Mutations in a minibinder against a rhodanese-related sulfurtransferase

The target is a rhodanese-related sulfurtransferase from Cyclobacteriaceae.

Target sequence: MKNIFNNFSKAILLAFVFTFTLQINNASAQEEVKALTPDKFEKATKKSKKAVILDIRTPEEVADGHIEGAEFADFLGDDFEKEISTLDKKKTYYVYCRSAKRTIPATAKMKEMGFKKVFMLEGGLNNWIESGKSVIKPE

Starting sequence of the 75-residue binder: GPGPGSPASLQYYRKHAQMRAIRAFIPVLEKYVREAEEELRRLRETGGSEEDIRRLERFAMLFRAFIAILRAMLD

Every structure described here is a computer prediction, and each effect is judged from that prediction rather than measured.

1. The first candidate carries F63I in the binder's second helix, where Phe63 lies against the target's Ala11 and Ile12. It scores level with the starting design, which remains the incumbent. Ile63 makes no persistent contact with the target, so the ring's packing appears dispensable while the neighboring residues are intact.

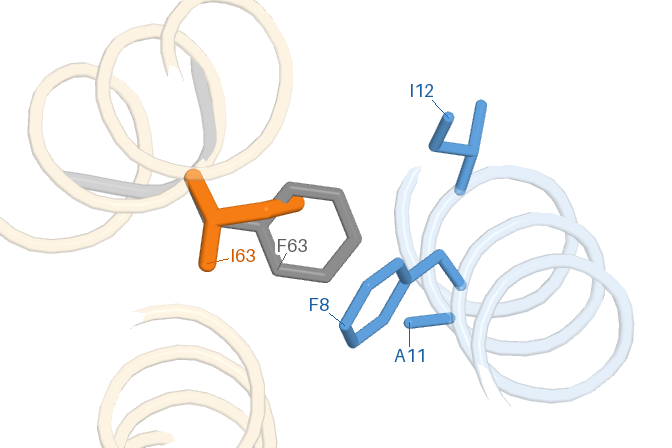
F63I near target Phe8, Ala11 and Ile12, with the old side chain in gray, the new one in orange and the target's residues in blue. These views use one predicted model apiece and draw its polar contacts as dashes; the description keeps to bonds found in a majority of the models.

2. A8L/F59L changes Ala8, which has no steady target contact, and Phe59, which rests on the target's Phe8 and Ile12. The calculation has no preference between this candidate and the incumbent, which stays. Leu8 likewise finds no partner, while Leu59 meets target Phe5 and Phe8. One hydrophobic contact seems to have been traded for another of similar worth.

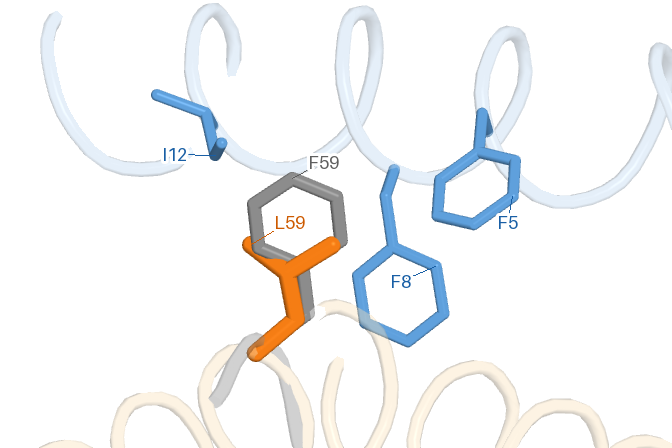
F59L with target Phe5, Phe8 and Ile12.

3. F59M replaces the same ring, again on target Phe8 and Ile12, with a flexible thioether chain. Predicted affinity is essentially unchanged, and the mutation is not kept. Met59 settles on target Phe5 and Phe8, as leucine does, suggesting that a sizeable nonpolar side chain suffices here without being aromatic.

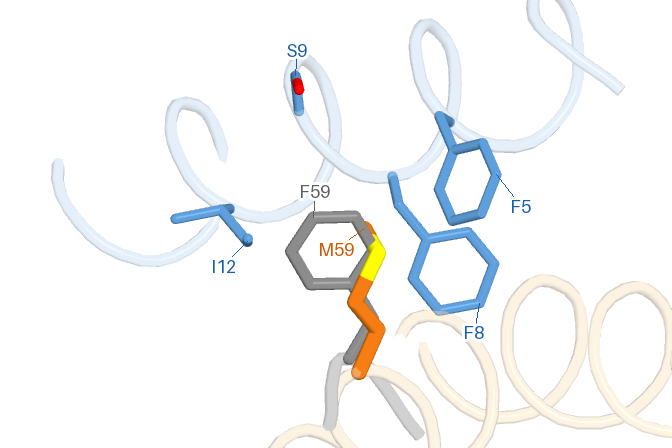
F59M with target Phe5, Phe8, Ser9 and Ile12.

4. R55M removes a positive charge from the second helix, where Arg55 leans on the target's Phe5. The candidate scores about the same as the incumbent and is set aside. Met55 keeps the contact. Arginine probably serves here through the hydrocarbon part of its side chain, which methionine can imitate.

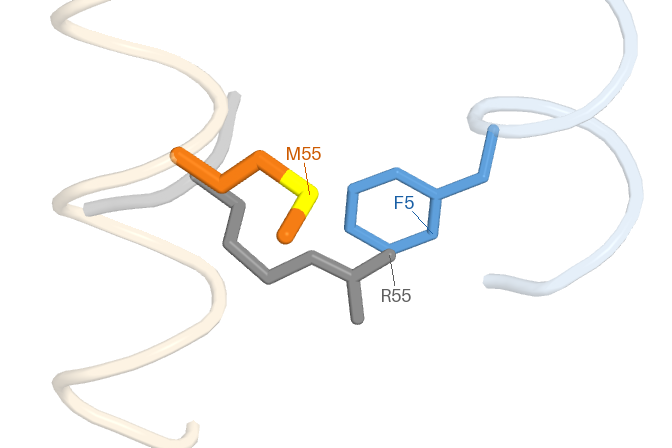
R55M beside target Phe5.

5. R23K/E39L alters two sites on the first helix. Arg23 forms a salt bridge with the target's Asp74 and both packs against Leu76 and hydrogen-bonds to its backbone; Glu39 touches target Ile4. The pair is expected to enhance affinity, and the candidate becomes the incumbent. Lys23 retains the packing on Leu76 but neither polar bond, while Leu39 covers target Met1 as well as Ile4. Replacing a carboxylate with leucine beside two nonpolar residues is a plausible source of the gain, although the mutations are not tested separately.

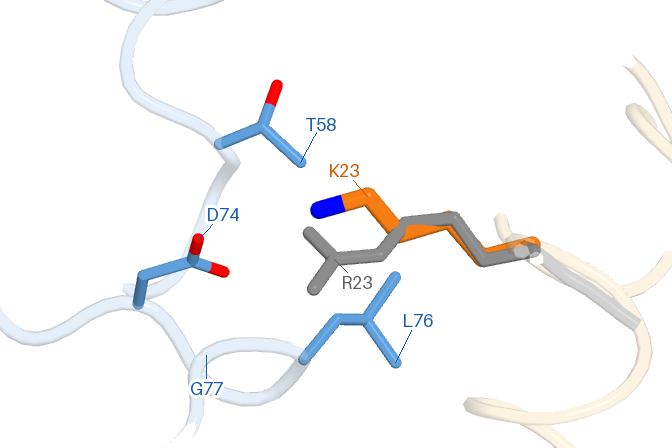
R23K with target Thr58, Asp74, Leu76 and Gly77.

6. L74S places a small polar residue near the binder's C terminus. Leu74 contacts the target's Leu76 and makes a hydrogen bond through its own backbone to target Arg102. The candidate scores far below the incumbent and is discarded. The prediction no longer places the binder with any confidence, so serine's contacts cannot be described. Since serine could make the same backbone bond, the loss probably arises from the missing leucine side chain, which may hold the end of the helix in position.

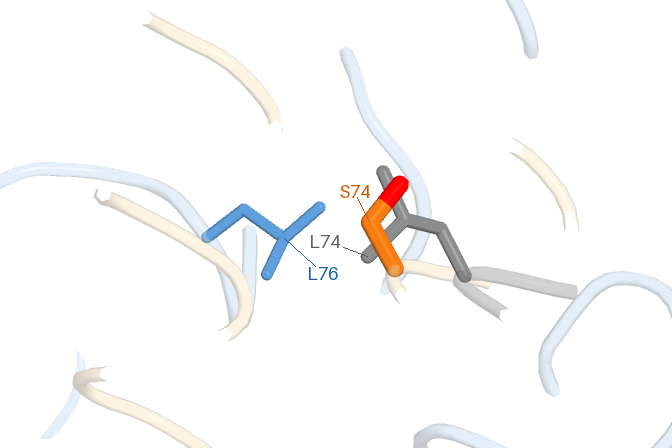
L74S near target Leu76, with the variant superimposed on the earlier design's pose.

7. H16K/L40I again concerns the first helix. His16 lies on the target's Phe75 and hydrogen-bonds to its backbone, whereas Leu40 has no regular contact with the target. This candidate is expected to be a stronger binder and takes over as the incumbent. Lys16 bonds to the backbones of target Phe75 and Gly77, packs along Phe75 and Leu76, and forms a salt bridge with Glu81. Ile40 stays out of contact. Elsewhere, the binder's Leu29 gains target Ala15, Asp52 gains Met1, and Phe59 exchanges Ala11 for Phe5. Lysine's reach and charge suit a site that offers backbone carbonyls and an acid, making it the likelier contributor, but an indirect effect of Ile40 cannot be excluded.

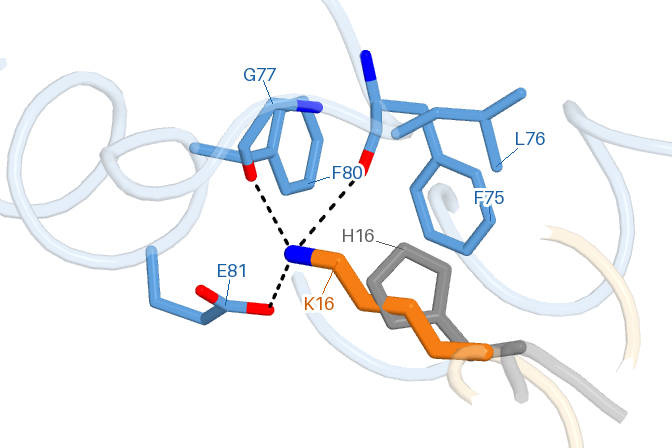
H16K with target Phe75, Leu76, Gly77, Phe80 and Glu81.

8. L29I/E35I introduces two isoleucines into the first helix, where Leu29 meets the target's Ala15 and Glu35 meets its Phe8. The calculation disfavors the pair, and neither is retained. Ile35 still contacts Phe8, but Ile29 only grazes Ala15, and the binder's Ala21 loses target Phe18. Isoleucine branches close to the backbone and may fit this helix less well, though the cost cannot be assigned to either site.

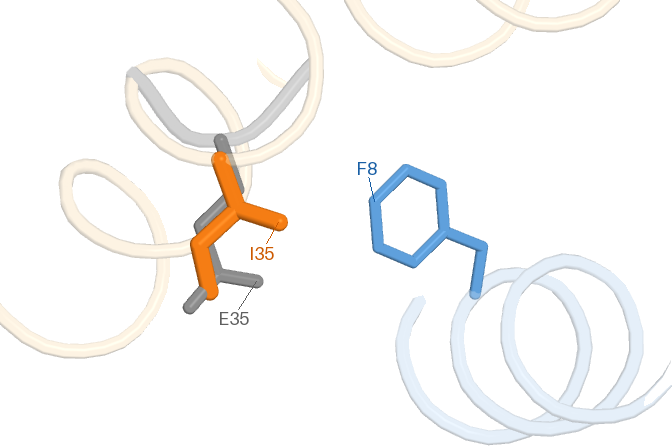
E35I beside target Phe8.

9. E35R/R55L reverses the charge of Glu35, which touches target Phe8, and removes that of Arg55, which touches target Phe5. No appreciable change in affinity is predicted, so the incumbent stands. Arg35 and Leu55 each keep the original partner. Unless their effects cancel, both sites appear to depend more on a side chain reaching the aromatic ring than on its charge.

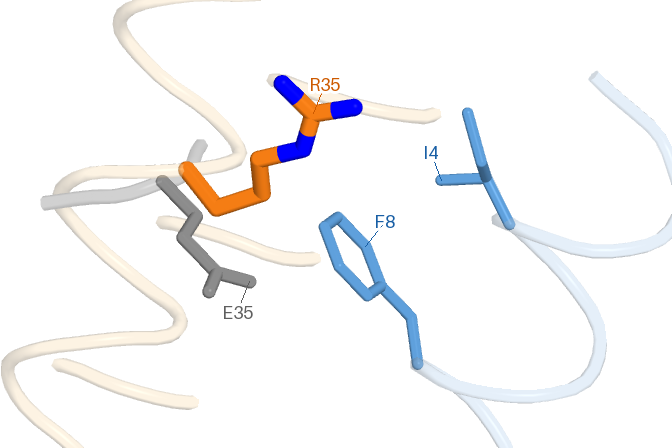
E35R with target Ile4 and Phe8.

10. In Q18M/L56H, the residues replaced are Gln18, against the target's Leu22, and Leu56, against its Phe5 and Phe8. Together the mutations are expected to hurt, and they are dropped. Met18 keeps Leu22, but His56 holds only Phe8. The binder also loses the contacts of Leu29 with target Ala15, Glu35 with Phe8, and Asp52 with Met1. A polar imidazole may fit poorly where leucine spans two phenylalanines, although a contribution from Met18 remains possible.

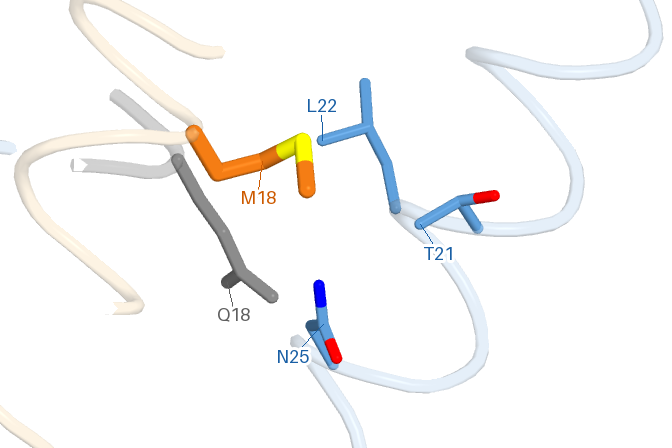
Q18M with target Thr21, Leu22 and Asn25.

11. L62F enlarges a second-helix residue that sits on the target's Ile12. The candidate is expected to be a weaker binder than the incumbent and is not adopted. Phe62 still touches Ile12, but the binder's Phe66, one turn away, loses target Ile12 and Phe16, and Leu29 loses Ala15. The added ring apparently crowds its neighbor and disturbs packing without finding a new partner.

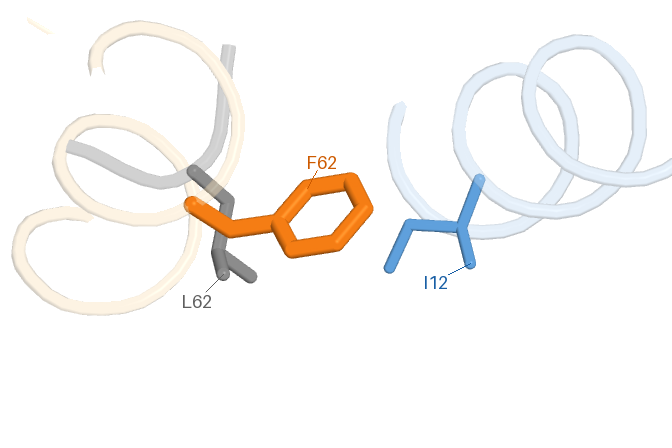
L62F beside target Ile12.

12. E35Q/L56M makes two conservative exchanges, at Glu35 on target Phe8 and at Leu56 on target Phe5 and Phe8. It scores below the incumbent, which is retained. Met56 reaches both rings, while Gln35 scarcely meets Phe8. That weakened contact could matter, but this candidate alone cannot distinguish it from a poorer fit of methionine.

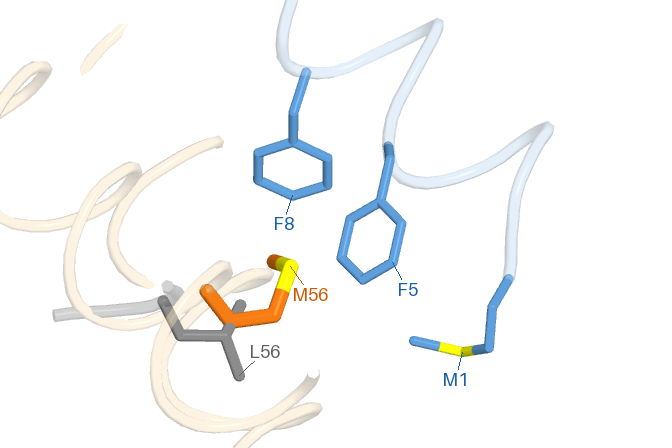
L56M, from the double mutant, with target Met1, Phe5 and Phe8.

13. L56M is now made alone, at the leucine spanning target Phe5 and Phe8. The mutation is expected to reduce affinity and is rejected. Met56 again touches both rings, yet the binder's Glu35 loses Phe8. Methionine is thus sufficient for a predicted loss, and the preceding result need not involve Gln35. Together with the histidine variant, this suggests that position 56 depends on leucine's compact, branched shape as well as its hydrophobicity.

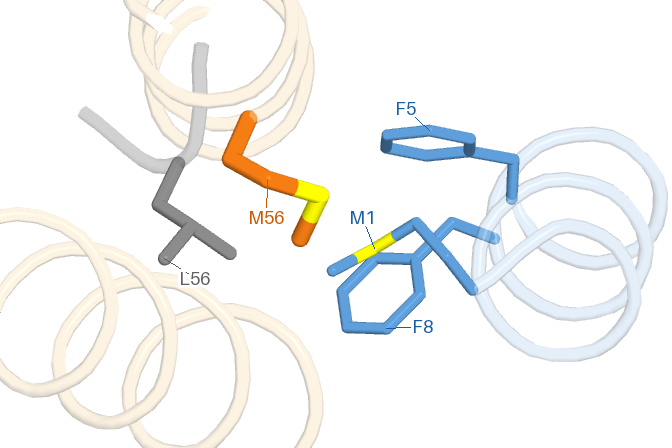
L56M alone, with target Met1, Phe5 and Phe8.

14. R55V shortens the side chain resting on the target's Phe5. The candidate is disfavored by the calculation, leaving the incumbent in place. Val55 still contacts Phe5, but the binder's Asp52 loses target Met1. Because methionine and leucine are tolerated here, the latter alongside E35R, loss of charge is an unlikely cause. Valine's short reach and low helix propensity offer a more consistent explanation.

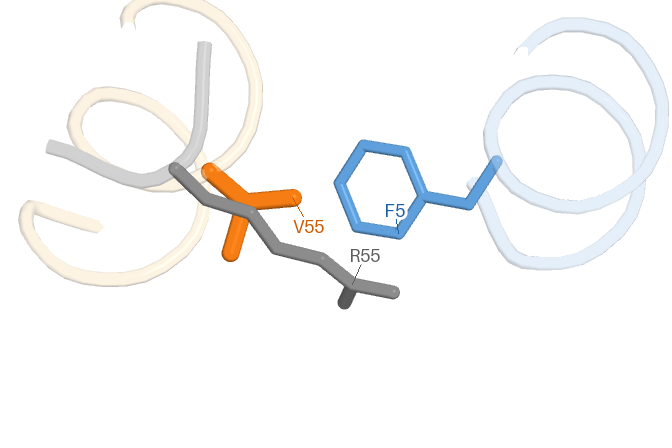
R55V beside target Phe5.

15. L70Y puts a phenol on the second helix, where Leu70 contacts the target's Phe18 and Thr19. The candidate scores above the incumbent and replaces it. Tyr70 keeps the packing on Phe18 and adds hydrogen bonds to target Thr19 and the backbone of Ala15. The binder's Gln11 also gains target Ala27, while Leu29 loses Ala15, Asp52 loses Met1 and Phe66 loses Thr19. Tyrosine probably suits this site because it can lie against a ring while engaging the polar groups beside it.

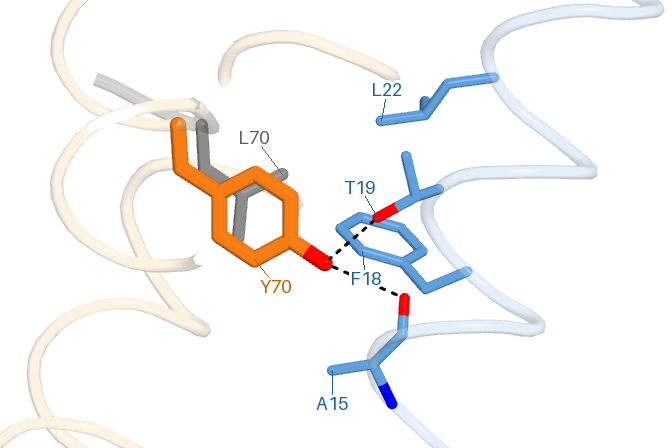
L70Y with target Ala15, Phe18, Thr19 and Leu22.

16. K16F/F66Q makes a charged position aromatic and an aromatic position polar. Lys16 bonds to the backbones of target Phe75 and Gly77, packs on Phe75 and Leu76, and pairs with Glu81; Phe66 covers target Ile12, Ala15 and Phe16. Weaker binding is predicted, and the incumbent is kept. The binder's new Phe16 retains only the packing on Phe75, while Gln66 touches Ala15 and hydrogen-bonds to target Thr19. The binder's Lys15 and Leu74 gain target Pro105 and Leu76, respectively, but Gln11 loses Ala27, Phe59 loses Ile12 and Met73 loses Leu22. Either the missing lysine bonds or the reduced hydrophobic cover could account for the result.

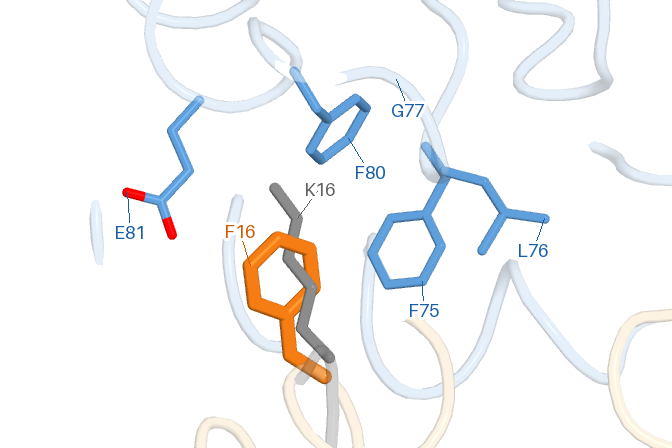
K16F with target Phe75, Leu76, Gly77, Phe80 and Glu81.

17. R14K/D52I changes Arg14, which only brushes the target's Asn25, and Asp52, which contacts its Phe5. The candidate and the incumbent score much alike, so the incumbent remains. Lys14 packs against Asn25, and Ile52 reaches target Met1 as well as Phe5. These gains may be offset elsewhere, since the binder's Gln11 loses target Ala27, Lys15 loses its hydrogen bond to Asn26, and Leu43 loses Met1.

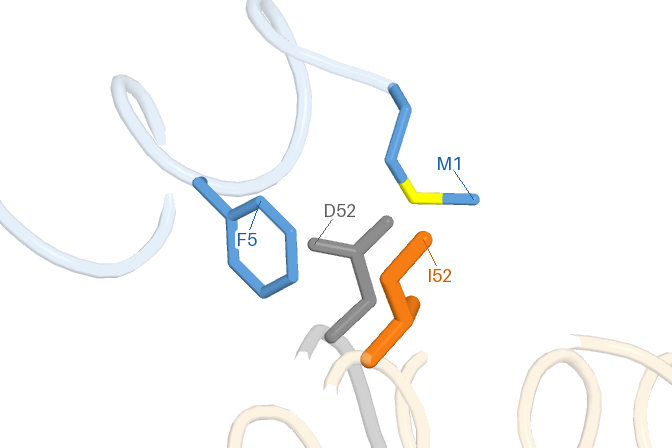
D52I with target Met1 and Phe5.

The best design overall is candidate 15, which carries H16K/R23K/E39L/L40I/L70Y. It scores far above the starting design, and its interface is predicted with confidence.

Final sequence: GPGPGSPASLQYYRKKAQMRAIKAFIPVLEKYVREAEELIRRLRETGGSEEDIRRLERFAMLFRAFIAIYRAMLD

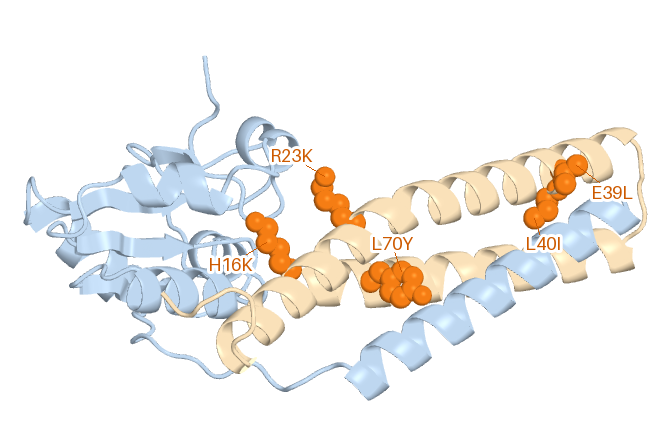
The final complex, with the target in pale blue, the binder in pale orange and the side chains that differ from the start as orange spheres.

The predictions favor a binder that covers two regions of the target. The first is the largely hydrophobic N-terminal stretch from Met1 to Leu22, met by binder residues including Ile22, Phe25, Tyr32, Leu39, Leu56, Phe59, Leu62 and Phe66. Leucine is the preferred residue among those tried at 56 and 62, and it belongs to a favored pair of mutations at 39. Position 59 accepts several large nonpolar side chains, 63 tolerates isoleucine, and 55 accepts arginine, methionine or leucine. At 70, tyrosine is favored, probably for combining packing on target Phe18 with hydrogen bonds to Ala15 and Thr19.

The second region is more polar, comprising target Phe75 to Glu81 and Arg98 to Lys109. Here the favored design presents Lys16 to the loop backbone and Glu81, Arg20 to Asp78, and Tyr12 to Phe75, Glu81, Pro105 and Lys109. Its C terminus makes backbone hydrogen bonds, with Asp75 also pairing with target Arg98. Of these, only position 16 is varied, so the others are supported by modelled contacts alone. The calculation argues most strongly against replacing the binder's Leu74 with serine. It also disfavors methionine at 56, phenylalanine at 62 and valine at 55, as well as the combinations L29I/E35I, Q18M/L56H and K16F/F66Q.